The target was peptidyl-prolyl cis-trans isomerase C, an enzyme that speeds rotation about the peptide bond preceding proline. Its site was a largely hydrophobic pocket, built from strands, helices and loops, with a polar and charged rim.

Target sequence: MARASARHILVKTREEAEKLKQRLEKGEDFAVLAKKYSLCPSKKQGGDLGEFGPGQMVKAFDDVVFKKALLTIHGPVKTRFGFHLIQTLYRS

Starting antibody Fv: VH: EVQLQQSGAELVKPGASVKLSCTASGFTNTKVDYHWVKQRPEQGLEWIGRIYLADGETKYDPKFQGKATITADTSSNSAYLQLSSLTSEDTAVYYCSRALVLSDRNYWGQGTLVTVSA VL: DIQMTQSPSSLSASLGGKVTITCKASQDIRKELAWYQHKPGKGPRLLIHYASSLQPGIPSRFSGSGSGRDYSFSISNLEPEDIATYYCLQDYSGSTFGGGTKLEIK

Structure prediction before any mutation:
Amino acid sequence: MARASARHILVKTREEAEKLKQRLEKGEDFAVLAKKYSLCPSKKQGGDLGEFGPGQMVKAFDDVVFKKALLTIHGPVKTRFGFHLIQTLYRS
Amino acid sequence: EVQLQQSGAELVKPGASVKLSCTASGFTNTKVDYHWVKQRPEQGLEWIGRIYLADGETKYDPKFQGKATITADTSSNSAYLQLSSLTSEDTAVYYCSRALVLSDRNYWGQGTLVTVSA
Amino acid sequence: DIQMTQSPSSLSASLGGKVTITCKASQDIRKELAWYQHKPGKGPRLLIHYASSLQPGIPSRFSGSGSGRDYSFSISNLEPEDIATYYCLQDYSGSTFGGGTKLEIK
Repeated sequence: MARASARHILVKTREEAEKLKQRLEKGEDFAVLAKKYSLCPSKKQGGDLGEFGPGQMVKAFDDVVFKKALLTIHGPVKTRFGFHLIQTLYRS
Repeated sequence: EVQLQQSGAELVKPGASVKLSCTASGFTNTKVDYHWVKQRPEQGLEWIGRIYLADGETKYDPKFQGKATITADTSSNSAYLQLSSLTSEDTAVYYCSRALVLSDRNYWGQGTLVTVSA
Repeated sequence: DIQMTQSPSSLSASLGGKVTITCKASQDIRKELAWYQHKPGKGPRLLIHYASSLQPGIPSRFSGSGSGRDYSFSISNLEPEDIATYYCLQDYSGSTFGGGTKLEIK
């Protein structure tokens, strides 16, 4: 059975997500930005969502984690929760 | 598959307290919400509150503040509901449910009957 | 707090028929609304989330719709297993169940 580990930052607007993505691309720490800006409870663990399987998260999020390149910061990805920046750490 | 096991039925006296448990098996991710729900005889479902397992943060329906205390234990992947100062109005079946953050799925326990008998 | 008004409180319908249940929220809940089936002696079963999205394994004869404050849930081609009480639940801010609808089949 496939498994993946990911972290994310959730914000309210696309513009906020795009600004944070630029900061990440310039080398700012993902966990620090998640703790400071994310709207998800996972912010306290640096945005870490732990390990999960296909179909457990909402579709748009799931597609990134299980279909897109590892370690790259993907997003903004829109879900019913807001806009996400997503990094898949591993996939088995 | 995640399964939720709730603790057994309770028969308690008015004025006492009771602590109910809900334990997940088959999945250890702590980024989950546990919810507690009450159903009195011949009544509808009432949401009591929730706890986020990873950090213990809670939210309650105002009607249950002071009555209910929700706690959690990350090492056992368990949530607890404590009910205080029991009255006949607390006689009900209590359900727990569990949902991973960012998920559209959830899982429910079998329910625990609490009977408060004077 | 968000109030949920569910109608009707009970329904009686024939096998093969169709029923519709409604829920109205006291404020906009942005489709953060679920529909549950509850049978005595069992835990509630999530049928529909986000107003209209069927859970895996739930037959397509169950459906939901709505937005803002107004939401509907329907069961077509009623079967004996559908005898249950049905609830809406908002989870936009905390959670609030509707009053429930007891479905009987004649």

All structures and binding outcomes here were computed, not measured. H: and L: mark the binder's heavy and light chains, and unprefixed residues are the target's. Numbering runs sequentially along each chain.

The first mutant, H:phenylalanine 27 to valine plus H:leucine 102 to isoleucine, gained predicted affinity. H:Ile102, in CDR-H3, kept leucine's packing against His8, Met57, Phe61, Phe81 and His84 and its backbone hydrogen bond with Val58, while trading Leu49 for Cys40. In CDR-H1, H:Val27 gave up the contact with Arg3. Elsewhere, hydrogen bonds appeared from H:Tyr52 to Gln45 and from H:Arg105 to the Gly55 backbone. The loops may have seated better, though neither mutation was tested alone. Both entered the parent sequence, the running best on which mutants were built.

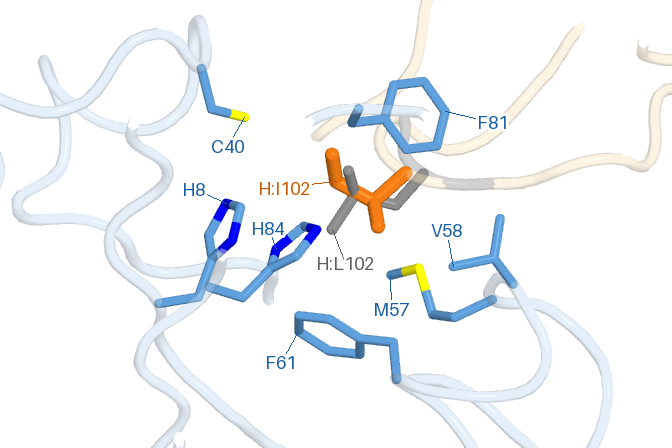
H:leucine 102 to isoleucine, with the old side chain gray, the new one orange, and target residues including Cys40, Met57 and Phe81 blue. The close-ups each come from a single predicted structure, whose polar contacts are dashed; some don't hold up in repeat predictions, and the text doesn't count them.

Under H:glutamate 57 to aspartate, predicted binding was essentially unaffected. The shorter CDR-H2 side chain lost its salt bridge to Lys44, and the H:Tyr52 hydrogen bond to Gln45 also went. Neither seemed essential, and the parent sequence stayed.

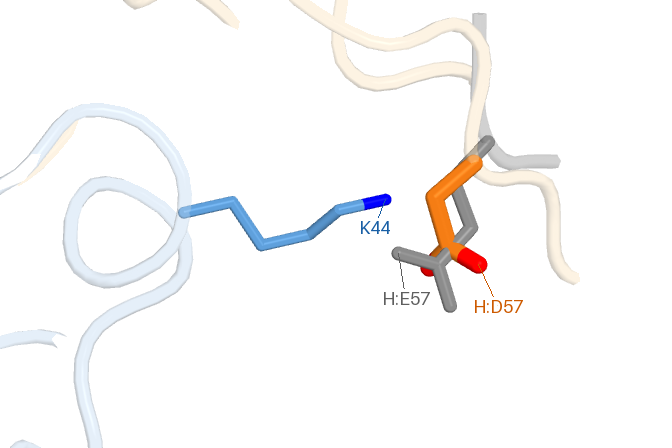
H:glutamate 57 to aspartate, shown with Lys44.

With H:isoleucine 102 to phenylalanine and L:tyrosine 50 to histidine, the modelled hold on the target loosened sharply, and no reliable pose emerged. Isoleucine had filled the pocket, while the CDR-L2 tyrosine had lain against Arg80. A rigid phenyl ring may have been too large, or histidine a poorer partner for arginine.

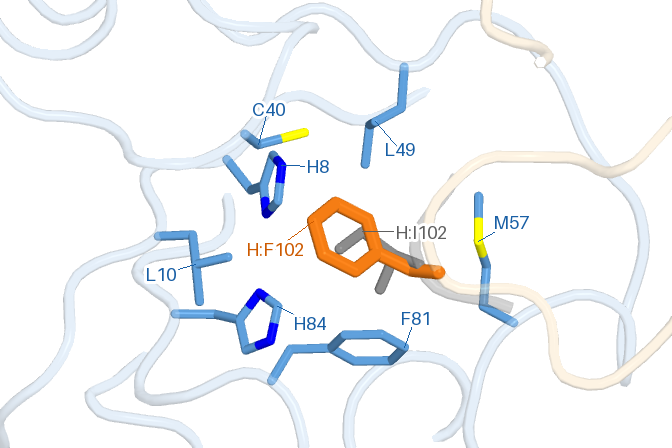
H:isoleucine 102 to phenylalanine among His8, Leu49, Met57, Phe81 and His84.

H:valine 101 to aspartate with H:arginine 105 to asparagine brought a large loss of predicted affinity. Valine had touched Cys40 and arginine had bonded to the Gly55 backbone, but this CDR-H3 mutant could not be placed with confidence. One plausible cost was stripping water from a carboxylate at the pocket's edge.

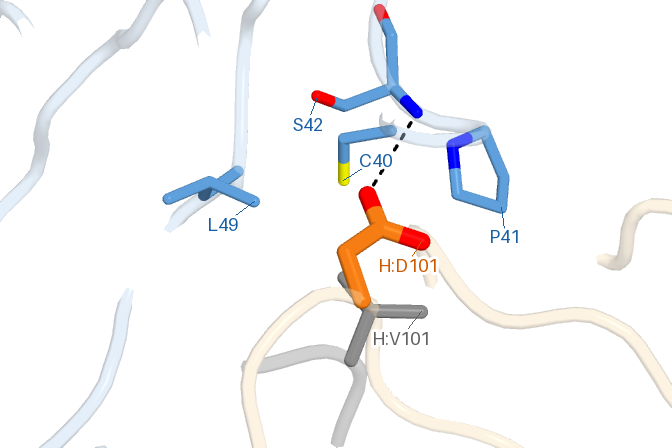
H:valine 101 to aspartate beside Cys40, Pro41, Ser42 and Leu49.

Under H:leucine 100 to threonine and H:isoleucine 102 to leucine, computed binding was far worse, with no dependable pose. H:Leu100 had rested on Gln56 and Met57, which a small polar threonine would probably cover poorly. Since H:Leu102 had occupied the pocket in the starting design, suspicion fell on threonine, although the pairing left that unproven.

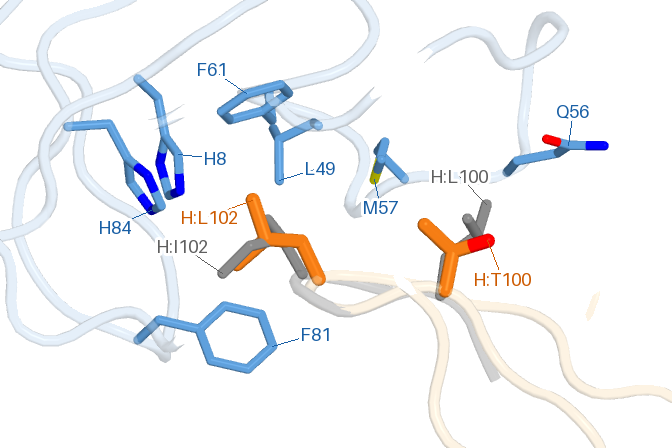
H:leucine 100 to threonine and H:isoleucine 102 to leucine, with Gln56, Met57 and Phe61.

With H:valine 101 to leucine, the predicted hold tightened. Valine had reached only Cys40, whereas leucine also met Ser42 and Leu49. Its extra carbon apparently covered more of the pocket's edge, outweighing the loss of the neighbouring H:Ile102 contact with Cys40. This mutation joined the parent sequence.

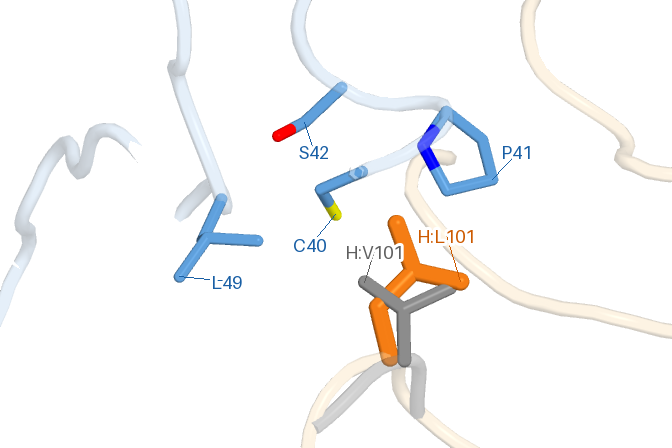
H:valine 101 to leucine beside Cys40, Pro41, Ser42 and Leu49.

H:isoleucine 102 to valine plus H:arginine 105 to threonine left predicted affinity about level. Valine, branched like isoleucine, kept most pocket contacts and the Val58 backbone bond, exchanging His8 for Leu49. Threonine dropped the Gly55 hydrogen bond, suggesting that it was dispensable. Neither mutation was kept.

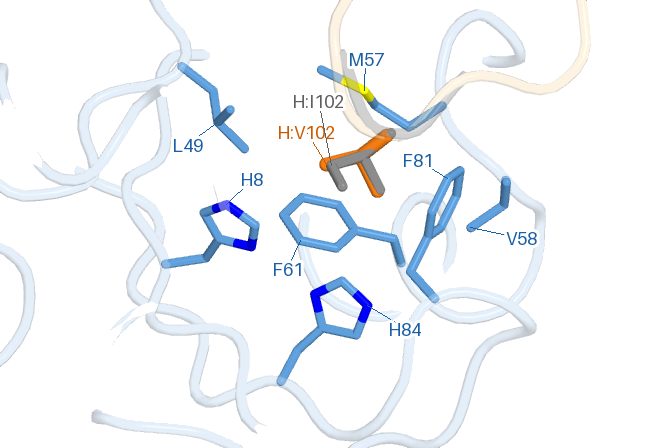
H:isoleucine 102 to valine among His8, Leu49, Met57, Val58 and Phe81.

Under H:aspartate 55 to serine, predicted binding was much worse. This CDR-H2 aspartate had formed a salt bridge with Lys44, and serine found no lasting contact. The lost charge may have mattered, but so may a change in the loop's preferred shape, which the contacts would not reveal.

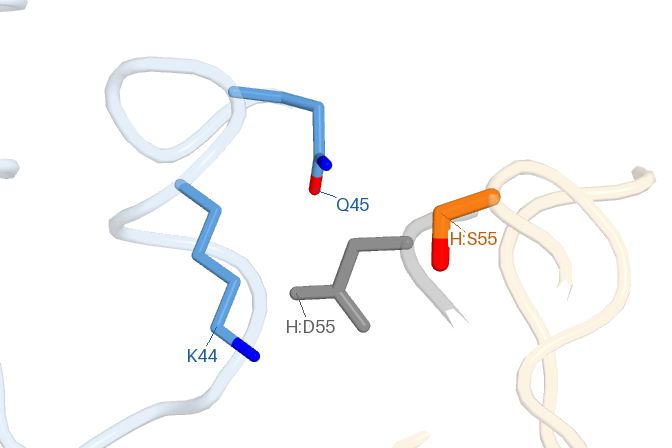
H:aspartate 55 to serine near Lys44 and Gln45.

With H:asparagine 29 to tryptophan and H:arginine 105 to serine, the modelled grip weakened greatly and the pose became uncertain. The CDR-H1 asparagine had lain against Gly50 and hydrogen-bonded to the backbone of Leu49 and Glu51, a fit that a bulky indole could hardly copy. That seemed the likelier problem, since losing arginine's Gly55 bond had been tolerated earlier.

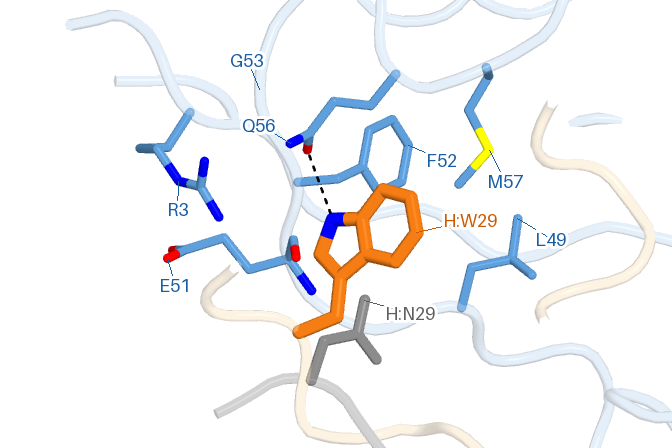
H:asparagine 29 to tryptophan near Leu49, Glu51 and Phe52.

L:glutamate 32 to arginine made little difference to predicted affinity and was not retained. In CDR-L1, a salt bridge with Arg80 gave way to neighbouring positive charges. The contacts did not explain this tolerance, though water may have screened the repulsion.

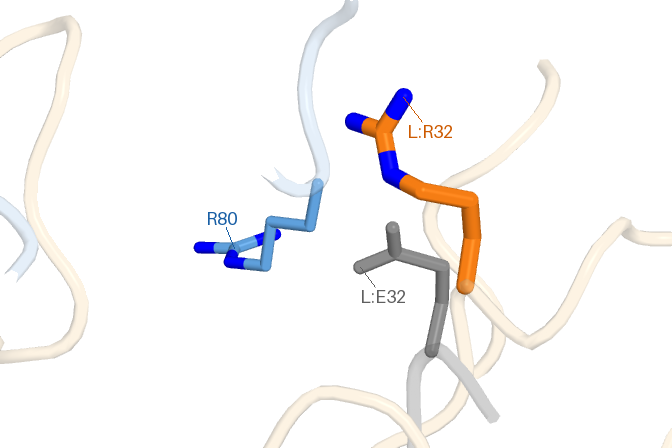
L:glutamate 32 to arginine beside Arg80.

Under H:tyrosine 52 to arginine and H:leucine 101 to tyrosine, computed binding was far poorer. In CDR-H2, arginine still touched Pro41 but lost the packing and hydrogen bond with Gln45. H:Tyr101 kept leucine's partners and added Pro41, yet CDR-H3 lost its bonds to the Gly55 and Gln56 backbone. The larger ring may have shifted the loop, so an added contact need not mean a better fit.

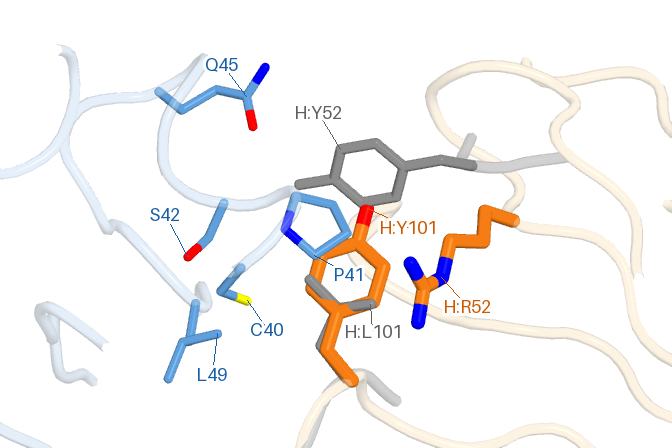
H:tyrosine 52 to arginine and H:leucine 101 to tyrosine, with Cys40, Pro41, Gln45 and Leu49.

With H:leucine 101 to threonine and H:aspartate 104 to glutamine, the predicted hold loosened markedly. Threonine touched only Pro41, leaving Cys40, Ser42 and Leu49. Glutamine exchanged the Arg80 salt bridge for hydrogen bonds to the Gly55 and Gln56 backbone and contact with Val58, while H:Tyr52 and H:Arg105 lost their hydrogen bonds. The new interactions apparently could not repay the lost packing and charge pairing.

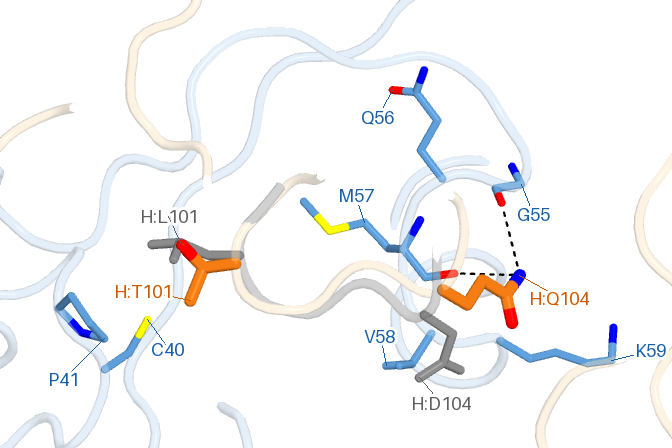
H:leucine 101 to threonine and H:aspartate 104 to glutamine, with Pro41, Gly55, Gln56 and Val58.

H:lysine 31 to glycine plus H:serine 103 to lysine caused a steep fall in predicted affinity and left no trustworthy pose. H:Lys31 had paired with Asp48 and lain along Gln45 and Leu49, which glycine cannot do. H:Ser103 had bonded to the Gln56 backbone, where a long cation might not fit. Either could have been responsible.

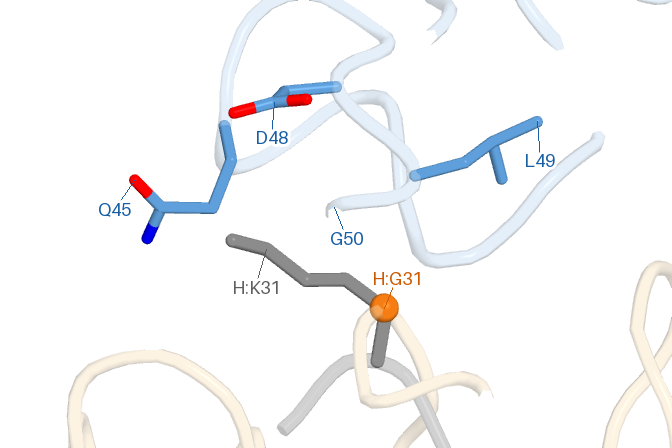
H:lysine 31 to glycine near Gln45, Asp48 and Leu49.

Under H:aspartate 55 to glycine and L:aspartate 91 to serine, predicted binding was better. Glycine surrendered the Lys44 salt bridge and only grazed Gln45, while the CDR-L3 position made no stable target contact before or after, so contacts did not explain the gain. Glycine may have allowed a turn that H:Ser55 disfavored, or the light-chain mutation may have helped indirectly. Both passed into the parent sequence.

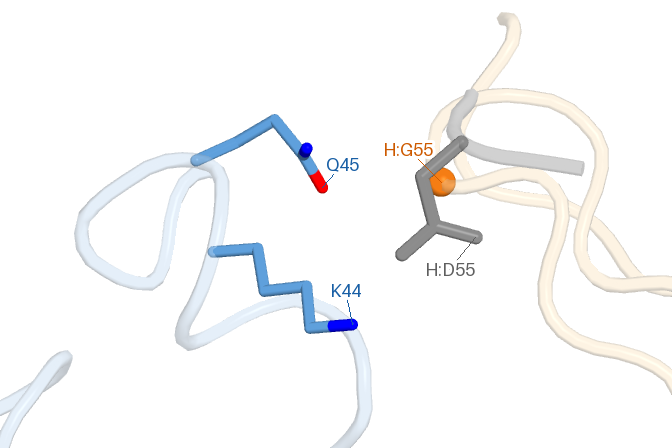
H:aspartate 55 to glycine near Lys44 and Gln45.

With H:serine 103 to valine and L:tyrosine 50 to tryptophan, the computed hold became much looser, and the binder had no convincing placement. Valine lacked a hydroxyl to replace serine's bond to Gln56, and tryptophan may have crowded Arg80 where tyrosine had fitted. Their effects could not be separated.

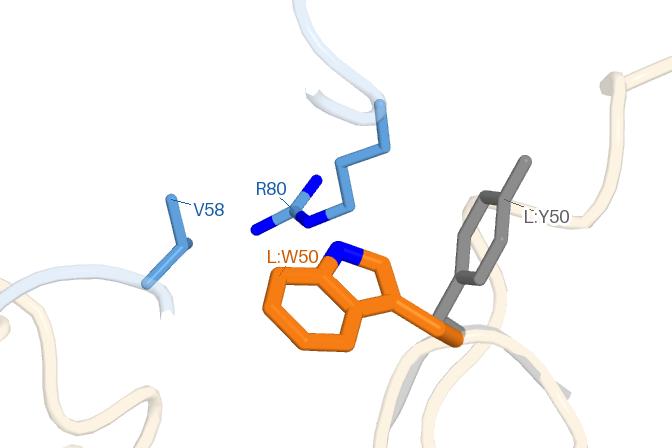
L:tyrosine 50 to tryptophan, laid onto the parent sequence's pose, with Val58 and Arg80.

H:tyrosine 52 to arginine with H:alanine 54 to leucine produced a large drop in predicted affinity. Arginine again kept Pro41 and lost Gln45. Where alanine had just brushed Gln45, leucine pressed against Pro41, Ser42 and Gln45, but H:Leu101 lost Cys40 and Ser42, perhaps through competition for space. Both mutants carrying H:Arg52 fared badly, which suggested a preference for tyrosine without isolating it.

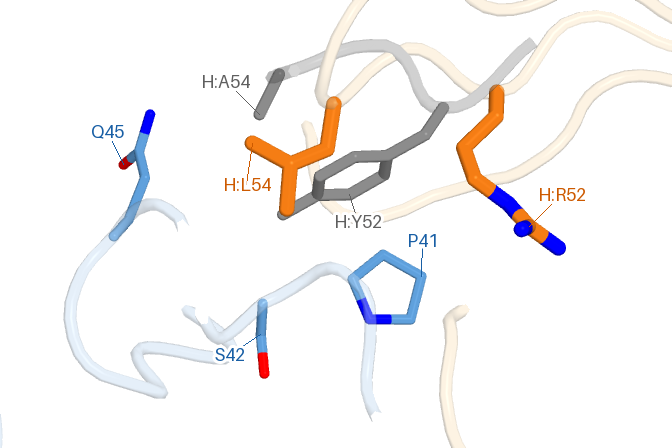
H:tyrosine 52 to arginine and H:alanine 54 to leucine, with Pro41, Ser42 and Gln45.

Under H:asparagine 29 to serine and H:aspartate 104 to glutamate, modelled binding was far worse, with no well-defined pose. Serine may have been too short to bridge the Leu49 and Glu51 backbone, and glutamate too long to reproduce aspartate's pairing with Arg80. Preserving polarity and charge was apparently not enough.

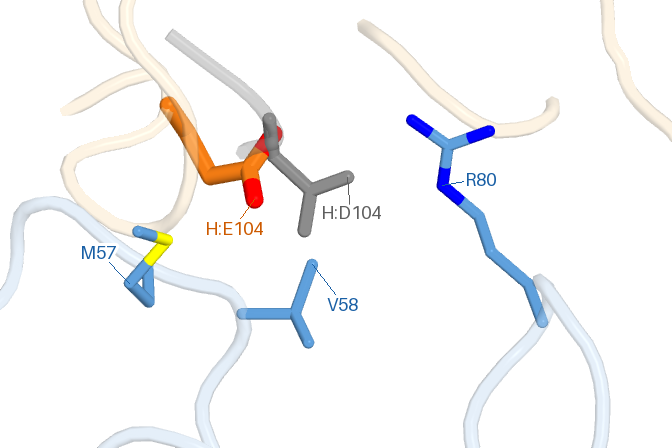
H:aspartate 104 to glutamate, laid onto the parent sequence's pose, with Met57, Val58 and Arg80.

The best design combined H:Val27, H:Gly55, H:Leu101, H:Ile102 and L:Ser91. Its predicted binding was far better than the starting design's, and its interface was modelled with confidence.

Final sequence: VH: EVQLQQSGAELVKPGASVKLSCTASGVTNTKVDYHWVKQRPEQGLEWIGRIYLAGGETKYDPKFQGKATITADTSSNSAYLQLSSLTSEDTAVYYCSRALLISDRNYWGQGTLVTVSA VL: DIQMTQSPSSLSASLGGKVTITCKASQDIRKELAWYQHKPGKGPRLLIHYASSLQPGIPSRFSGSGSGRDYSFSISNLEPEDIATYYCLQSYSGSTFGGGTKLEIK

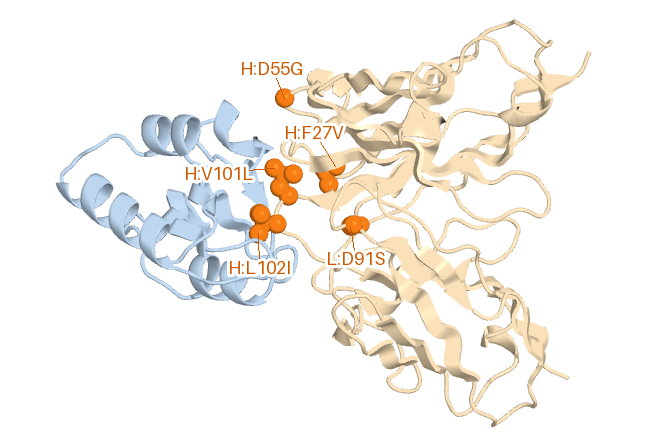
The final complex, with the target pale blue, the binder pale orange, and side chains that differ from the start as orange spheres.

Overall, the predictions favored an aliphatic CDR-H3 core: H:Leu100 on Gln56 and Met57, H:Leu101 across Cys40, Ser42 and Leu49, and H:Ile102 in the pocket with its backbone bonded to Val58. H:Val102 also appeared acceptable.

Around that core, they favored short polar side chains that meet the target's backbone (H:Asn29 and H:Ser103), salt bridges from H:Lys31 to Asp48 and from H:Asp104 to Arg80, and tyrosines on the rim (H:Tyr52 on Pro41 and Gln45, L:Tyr50 on Arg80). Those preferences came from paired mutations and remain tentative. H:Glu57, H:Arg105 and L:Glu32 were more forgiving, and H:Gly55 did well alongside L:Ser91, whereas H:Ser55 alone did poorly.

The predictions disfavored mutants that put aromatic bulk in place of H:Leu101 or H:Ile102, polar groups in place of H:Leu100 or H:Leu101, or side chains of a different reach at the polar anchors.